The binder covers a patch of a DUF1795 domain-containing protein from Comamonadaceae where a strand runs between loops and helices, offering a mix of leucines, polar side chains and exposed backbone.

Target sequence: MQNHFMAVTASLIFSVALSACSPDQNWREVTLDGSTLKAQLPCKPDRTTRSVPLGGVAVDLQVVGCDSGTAIVAVMTAPLQAGADANAVMSGWQKATLDNARIKQPLALEQLQNWHRPGQLPLASSVRIQAQGLRANGDAVTMAAVWGAVADGDHVRLIHAVVYDRQISPEMANTLFDGLKP

The starting binder is a nanobody: QVQLQESGGGLVAAGGSLRLSCAASGNLSGIVRMGWYRQAPGKERELVASILSTGLAAYADSVKGRFTISRDNAKNTVYLAMASLKPEDTAVYYCAAQDAKSAGRAFGRAEFYKYWGQGTQVTVSS

The two are predicted to dock like this:
Amino acid sequence: MQNHFMAVTASLIFSVALSACSPDQNWREVTLDGSTLKAQLPCKPDRTTRSVPLGGVAVDLQVVGCDSGTAIVAVMTAPLQAGADANAVMSGWQKATLDNARIKQPLALEQLQNWHRPGQLPLASSVRIQAQGLRANGDAVTMAAVWGAVADGDHVRLIHAVVYDRQISPEMANTLFDGLKP
Amino acid sequence: QVQLQESGGGLVAAGGSLRLSCAASGNLSGIVRMGWYRQAPGKERELVASILSTGLAAYADSVKGRFTISRDNAKNTVYLAMASLKPEDTAVYYCAAQDAKSAGRAFGRAEFYKYWGQGTQVTVSS
């Protein structure tokens, strides 16, 4: 039995596009195309759009990301399909992300936190997860990630931000996540 | 506006099992998370398991593999299935619920949970 609708975001890969352009953290504000969402990134952003299934429907996922030292940093957004249940779509996205990073469940309490920020919709699926997993090549990695949603005009916009590194700098992760503004 | 009622506590021998229930009533539309806390005599309350209204669950290390939290949305009920019980599990068990407006990042602080049940005693004899 194949579950084609739950295999999302797994394709959002550790793409190391360039060697060492600038190793310094240089936090800058970026906007995600097609939205009013603003984020802070510690490096010069690469932008891409990927067609991924969210909630059983192909959507264009806007991705902005960069490498900061050994860390891979990304912010992602997509519109919620009209009529879809935000918590259900977000739960599927979370499951796909955990499965792709081969993160074991059940989670420990400290691995799962609420992530409710001013201006975000008050959803149960708005969480922060930090856990150890594996890269596609099998190397150990830690993931720190958030999911949330905002109103964007007359529709809902889903947000996902993530850091991958062997060891996550709490300062980098917190700066990234606290810098998301609708 | 939200009432929580625990049931299913009692006396059980070590190695035994119990299933706690927490029936929720009232205006549940803003509830994003429910959890089971326990308090042993002379100790502070501790969170042992939590579950989002979406079904994603997390556990304290001391109970992982032995306890399972689950929910039945049709009945507005959250369960704690406890297996392989030990005398150290003896405590009053409290159901708690978290409103989106009062939600915070720290799971272990009671001030982030607005609604509480009265508690149900679990006693595990050696």
């Amino acid at each position: 039995m194949q579950n084609h609708f739950m295999a999302v975001t797994a394709s959002l890969i550790f793409s190391v596009a360039l060697s060492a352009c600038s190793p310094d953290q240089n936090w800058r504000e970026v906007t995600l195309d097609g939205s009013t969402l603003k984020a802070q990134l510690p490096c010069k952003p690469d932008r891409t759009t990927r067609s991924v299934p969210l909630g059983g429907v192909a959507v264009d996922l806007q991705v902005v990301g960069c490498d900061s030292g050994t860390a891979i940093v990304a912010v992602m957004t997509a519109p919620l399909q009209a009529g879809a249940d935000a918590n259900a779509v977000m739960s599927g996205w979370q499951k796909a992300t955990l499965d792709n990073a081969r993160i074991k469940q059940p989670l420990a309490l400290e691995q799962l936190q609420n992530w409710h920020r001013p201006g975000q919709l008050p959803l149960a699926s708005s969480v922060r997860i930090q856990a150890q997993g594996l890269r596609a090549n099998g190397d150990a990695v830690t993931m720190a990630a958030v999911w949330g949603a905002v109103a964007d005009g007359d529709h809902v916009r889903l947000i996902h931000a993530v850091v991958y590194d062997r060891q996550i700098s709490p300062e980098m992760a917190n700066t990234l996540f606290d810098g998301l503004k609708p | 506006q939200v009432q929580l009622q625990e049931s299913g506590g009692g006396l059980v021998a070590a190695g035994g099992s119990l299933r706690l229930s927490c029936a929720a009533s009232g205006n549940l539309s803003g509830i994003v998370r429910m959890g089971w806390y326990r308090q042993a005599p002379g100790k502070e309350r501790e969170l042992v398991a939590s579950i989002l209204s979406t079904g994603l669950a997390a556990y304290a290390d001391s109970v992982k593999g032995r306890f399972t939290i689950s929910r039945d949305n049709a009945k507005n009920t959250v369960y704690l299935a406890m297996a392989s019980l030990k005398p150290e599990d003896t405590a009053v068990y409290y159901c708690a619920a978290q409103d989106a407006k009062s939600a915070g990042r720290a799971f272990g602080r009671a001030e982030f949970y607005k609604y509480w049940g009265q508690g149900t005693q679990v006693t595990v004899s050696s």

Both chains are numbered sequentially, without antibody numbering. All structures and outcomes here are computed predictions, not measurements. Each mutant is compared with the template, the best design up to that point.

## F107Y

The model suggests that F107Y likely enhances binding. In the binder's CDR3, F107 lies against target L109, L112 and Q113, whereas tyrosine keeps only Q113. Its hydroxyl may suit a partly polar site, but the contacts do not explain the gain. F107Y joins the template.

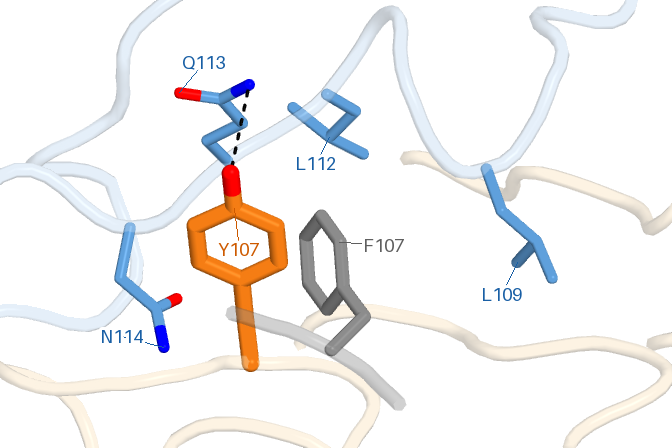
F107Y near target L109, L112, Q113 and N114, with the old side chain gray, the new one orange and target residues blue. These views use one predicted model apiece and draw its polar contacts as dashes; a bond that most other predictions lack is treated as absent in the text.

## Q98R

Compared with the template, Q98R shows little change in predicted affinity. Q98, in CDR3, hydrogen bonds to target N114. Arginine rests against N114 instead, and binder R33 gains a bond to the backbone of target L112, perhaps compensating. The template keeps Q98.

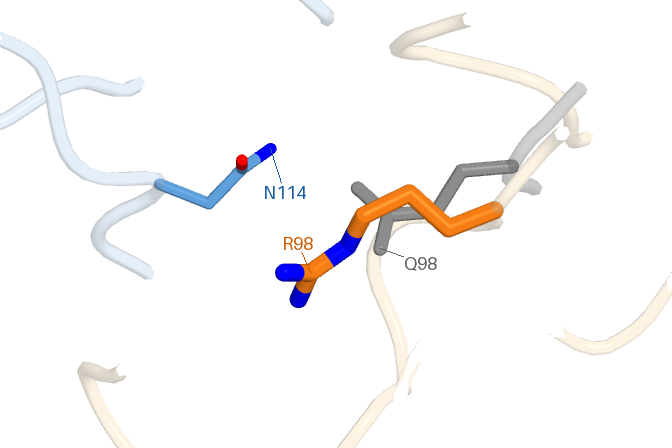
Q98R beside target N114.

## R33F

For R33F, predicted affinity is sharply down. This CDR1 arginine also hydrogen bonds to target N114. Phenylalanine touches target L112, Q113, N114 and V127 but cannot form that bond, and the extra packing apparently makes a poor replacement. R33 stays.

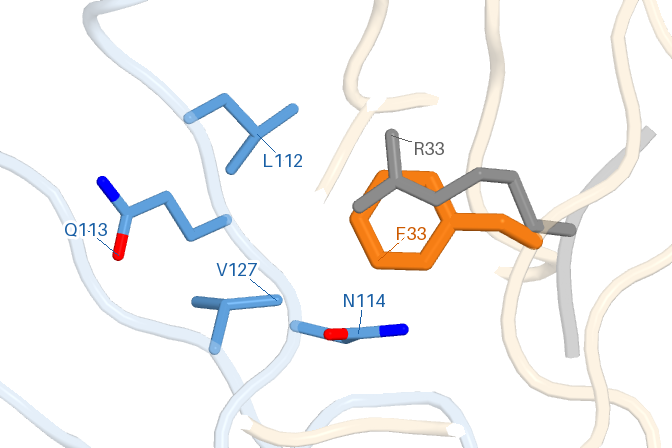
R33F with target L112, Q113, N114 and V127.

## R105S

With R105S, the binder is expected to bind much as before. R105, in CDR3, has no consistent partner on the target, and serine only grazes target Q113 and N114, so little seems to be at stake. The substitution is not kept.

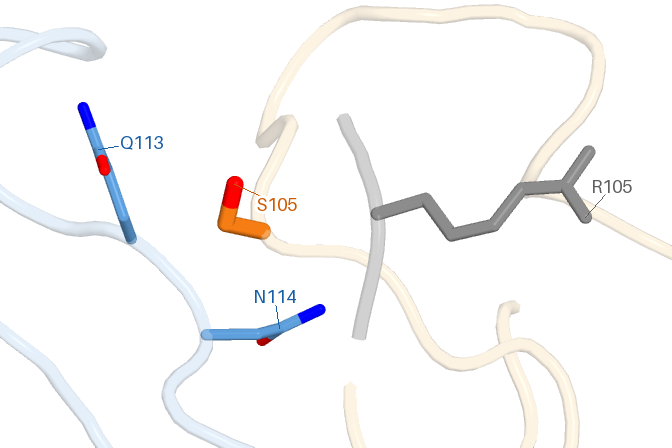
R105S near target Q113 and N114, with the old binder overlaid on the new pose.

## Q98E

When Q98E enters the template, modelled binding weakens. Glutamate preserves the hydrogen bond to target N114, so that bond alone is not enough. The negative charge may be unwelcome, although no specific repulsion appears. Q98 remains.

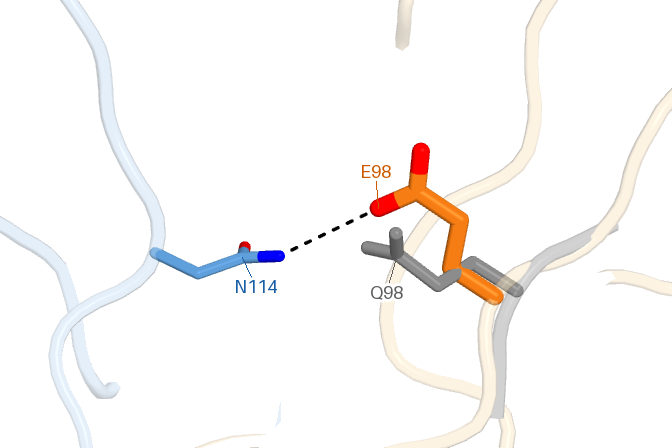
Q98E beside target N114.

## L56R

According to the model, L56R likely diminishes binding greatly. L56, in CDR2, sits against target L112. Arginine retains that contact and adds hydrogen bonds to target Q94 and the backbone of S91. Holding a charge beside a hydrophobic patch may cost more than those bonds repay, and leucine stays.

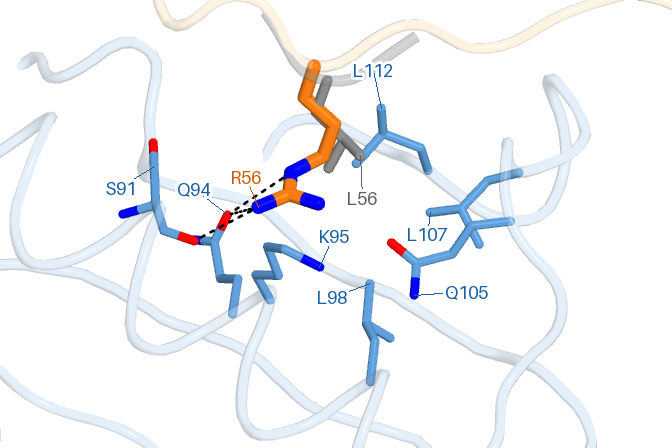
L56R among target residues including S91, Q94, L107 and L112.

## T54E

Against the template, T54E shows a large loss of predicted affinity. The small CDR2 threonine nestles against target N87 and S125. Glutamate leaves S125, lies along N87, A88 and S91, and brings its charge near target D85. Repulsion between the two acids is a plausible cause, and T54 is retained.

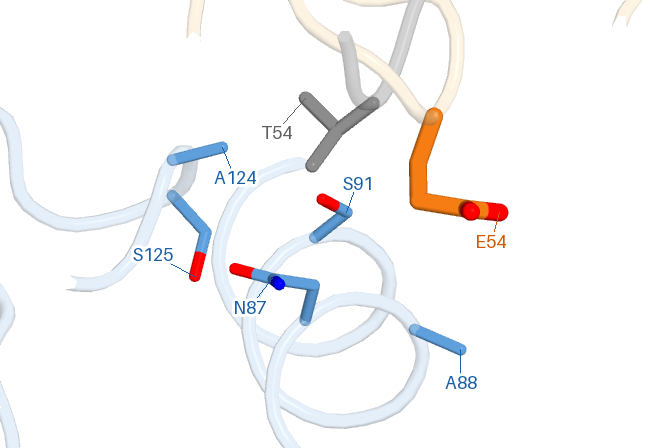
T54E with target N87, A88, S91, A124 and S125.

## L52N

L52N sends computed affinity steeply down. In the template, this CDR2 leucine contacts target L112. Asparagine trades that for a hydrogen bond to the backbone of target A124, while binder A100 loses touch with target P122. The site appears to favor hydrophobic packing, so L52 stays.

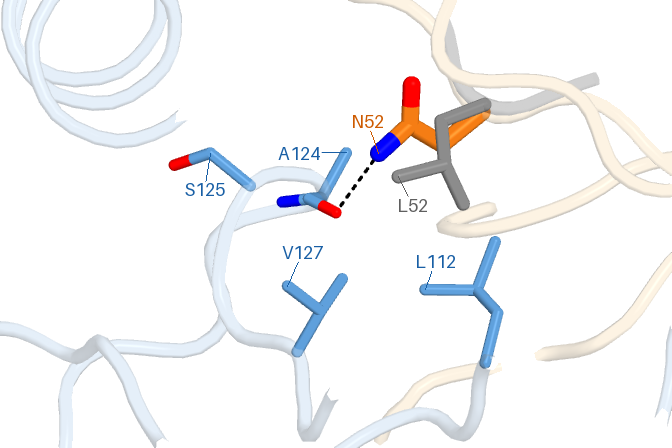
L52N with target L112, A124, S125 and V127.

## Y59D

Carrying Y59D, the binder is predicted to bind about as readily as before. This CDR2 position loses its ring contact with target P106 but keeps its backbone hydrogen bonds to target L107 and L109. Binder A57 adds another to L107, and binder D61 no longer sits close to the like charge of target E110. The backbone seems to matter more than the ring, though these changes could offset a loss. The template keeps Y59.

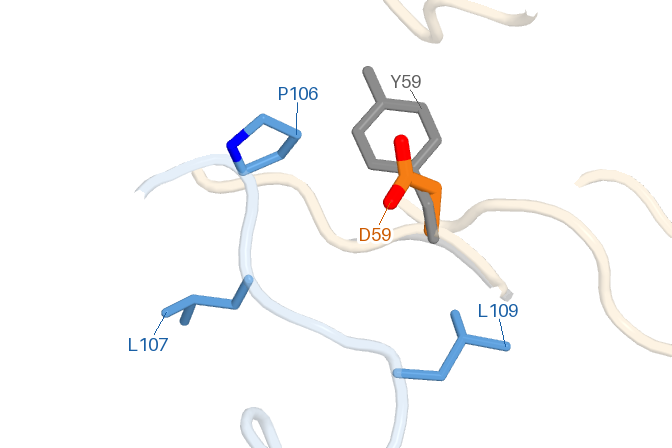
Y59D beside target P106, L107 and L109.

## A57P

Introducing A57P improves predicted binding. Alanine and proline alike only brush target L107 and L112 from this CDR2 position. Binder L52 gains contact with target V127, but it also does so in the weaker R33F and Q98E mutants. Proline restricts the backbone and may steady CDR2 in a useful shape. A57P joins F107Y in the template.

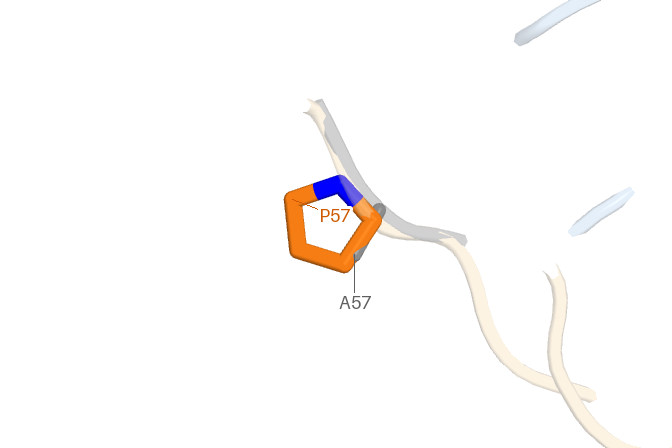
A57P, with no target residue close enough to be drawn.

## V32K

The model indicates that V32K likely diminishes binding. In the current template, this CDR1 valine fits against target H116 and A124. Lysine keeps A124, exchanges H116 for N114 and hydrogen bonds to the backbone of target S126. Binder L52 and T54 lose their contacts with target L112 and A124, respectively, suggesting a disturbed CDR2 fit. V32 stays.

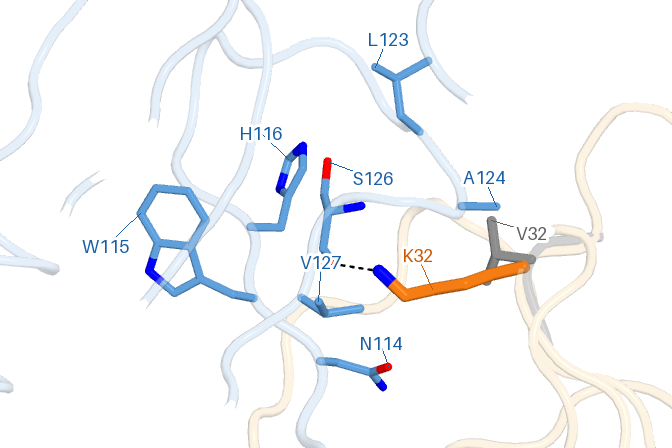
V32K among target residues including N114, H116, A124 and S126.

## V32N

Relative to the template, V32N suffers a large drop in computed affinity. Asparagine also keeps target A124 and loses H116, and it hydrogen bonds to N114. Meanwhile, binder G104 loses its backbone bond to N114, and binder L52 leaves target L112 and V127. Both polar replacements seem to unsettle contacts that valine supports, so the template is unchanged.

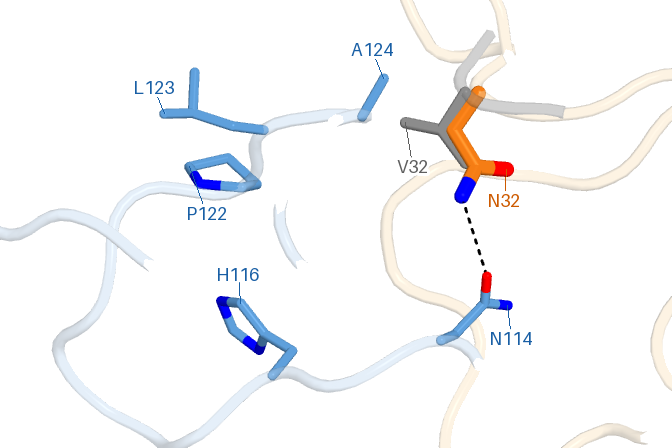
V32N among target residues including N114, H116 and A124.

## Y107H

For Y107H, predicted affinity is essentially flat. In the current template, Y107 rests on target L109 and E110. Histidine keeps L109 and hydrogen bonds to the backbone of target L112, apparently an even trade between two polar rings. Y107 remains.

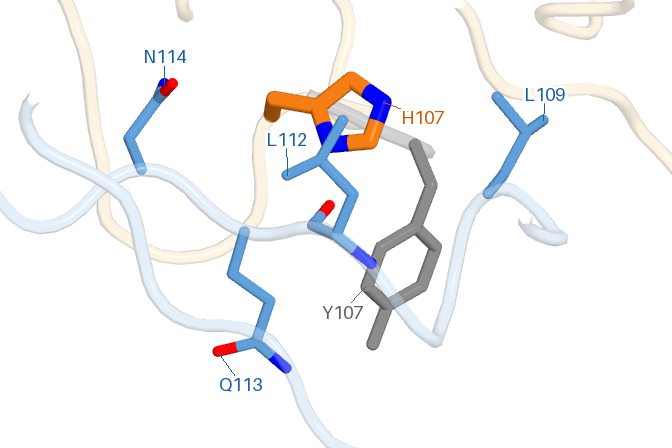
Y107H near target L109, L112, Q113 and N114, with the old binder overlaid on the new pose.

## Q98A

With Q98A, the binder is expected to bind less readily. Alanine loses the bond to target N114 and makes no lasting contact. Binder L52 also leaves target L112 and V127, and binder R105 approaches the like charge of target R128. Taken with Q98R and Q98E, this suggests the position needs to reach N114 without a negative charge. Q98 stays.

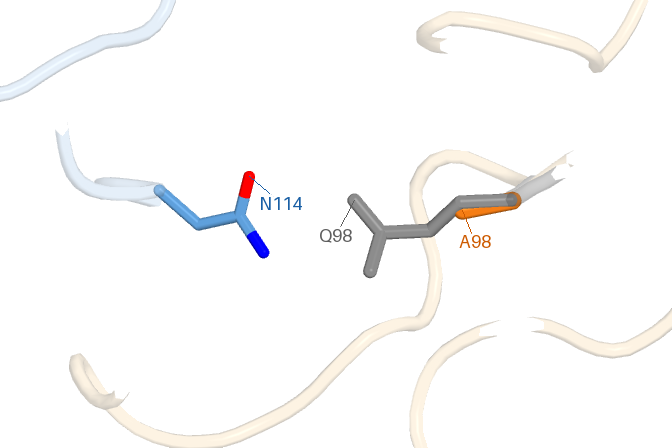
Q98A beside target N114.

## A58Y

Once A58Y is introduced, predicted binding is greatly weakened. A58, in CDR2, tucks among target L107, L109 and L112. Tyrosine is probably too large for that space, but the model finds no reliable pose for this mutant, so its contacts are uncertain. It is not kept.

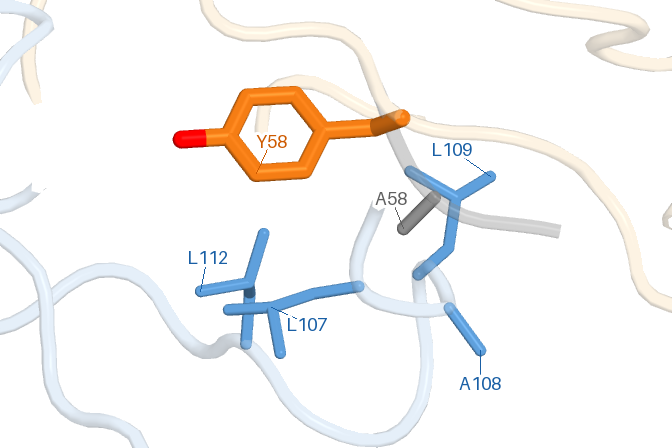
A58Y with target L107, A108, L109 and L112.

## What the target wants

The best design overall is A57P/F107Y, predicted to bind far better than the start, with a confidently modelled interface.

Final sequence: QVQLQESGGGLVAAGGSLRLSCAASGNLSGIVRMGWYRQAPGKERELVASILSTGLPAYADSVKGRFTISRDNAKNTVYLAMASLKPEDTAVYYCAAQDAKSAGRAYGRAEFYKYWGQGTQVTVSS

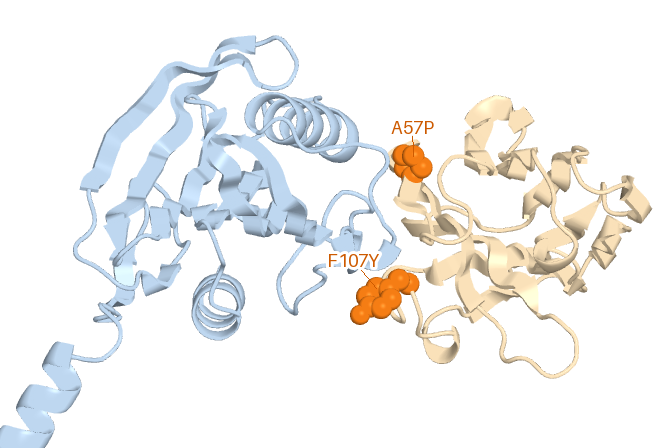
The final complex, with the target pale blue, the binder pale orange and the side chains changed from the start as orange spheres.

The predictions favor a hydrophobic cover for target L107, L109 and L112: leucines at binder positions 52 and 56, with a small alanine at 58. Beside these, they favor proline at 57, while position 59 pairs with the target through its backbone and tolerates a different side chain.

Target N114 is the polar anchor, hydrogen bonded by binder R33, Q98 and the backbone of G104, although arginine can stand in at 98. Elsewhere on the binder, the model prefers compact, nonpolar valine at 32, threonine at 54 and a polar ring, tyrosine or histidine, at 107.

The changes to avoid, by these predictions, are acids at 54 or 98, alanine at 98, phenylalanine at 33 and bulk at 58. Polar replacements at 32, 52 and 56 also lower predicted affinity, even though each makes a new hydrogen bond.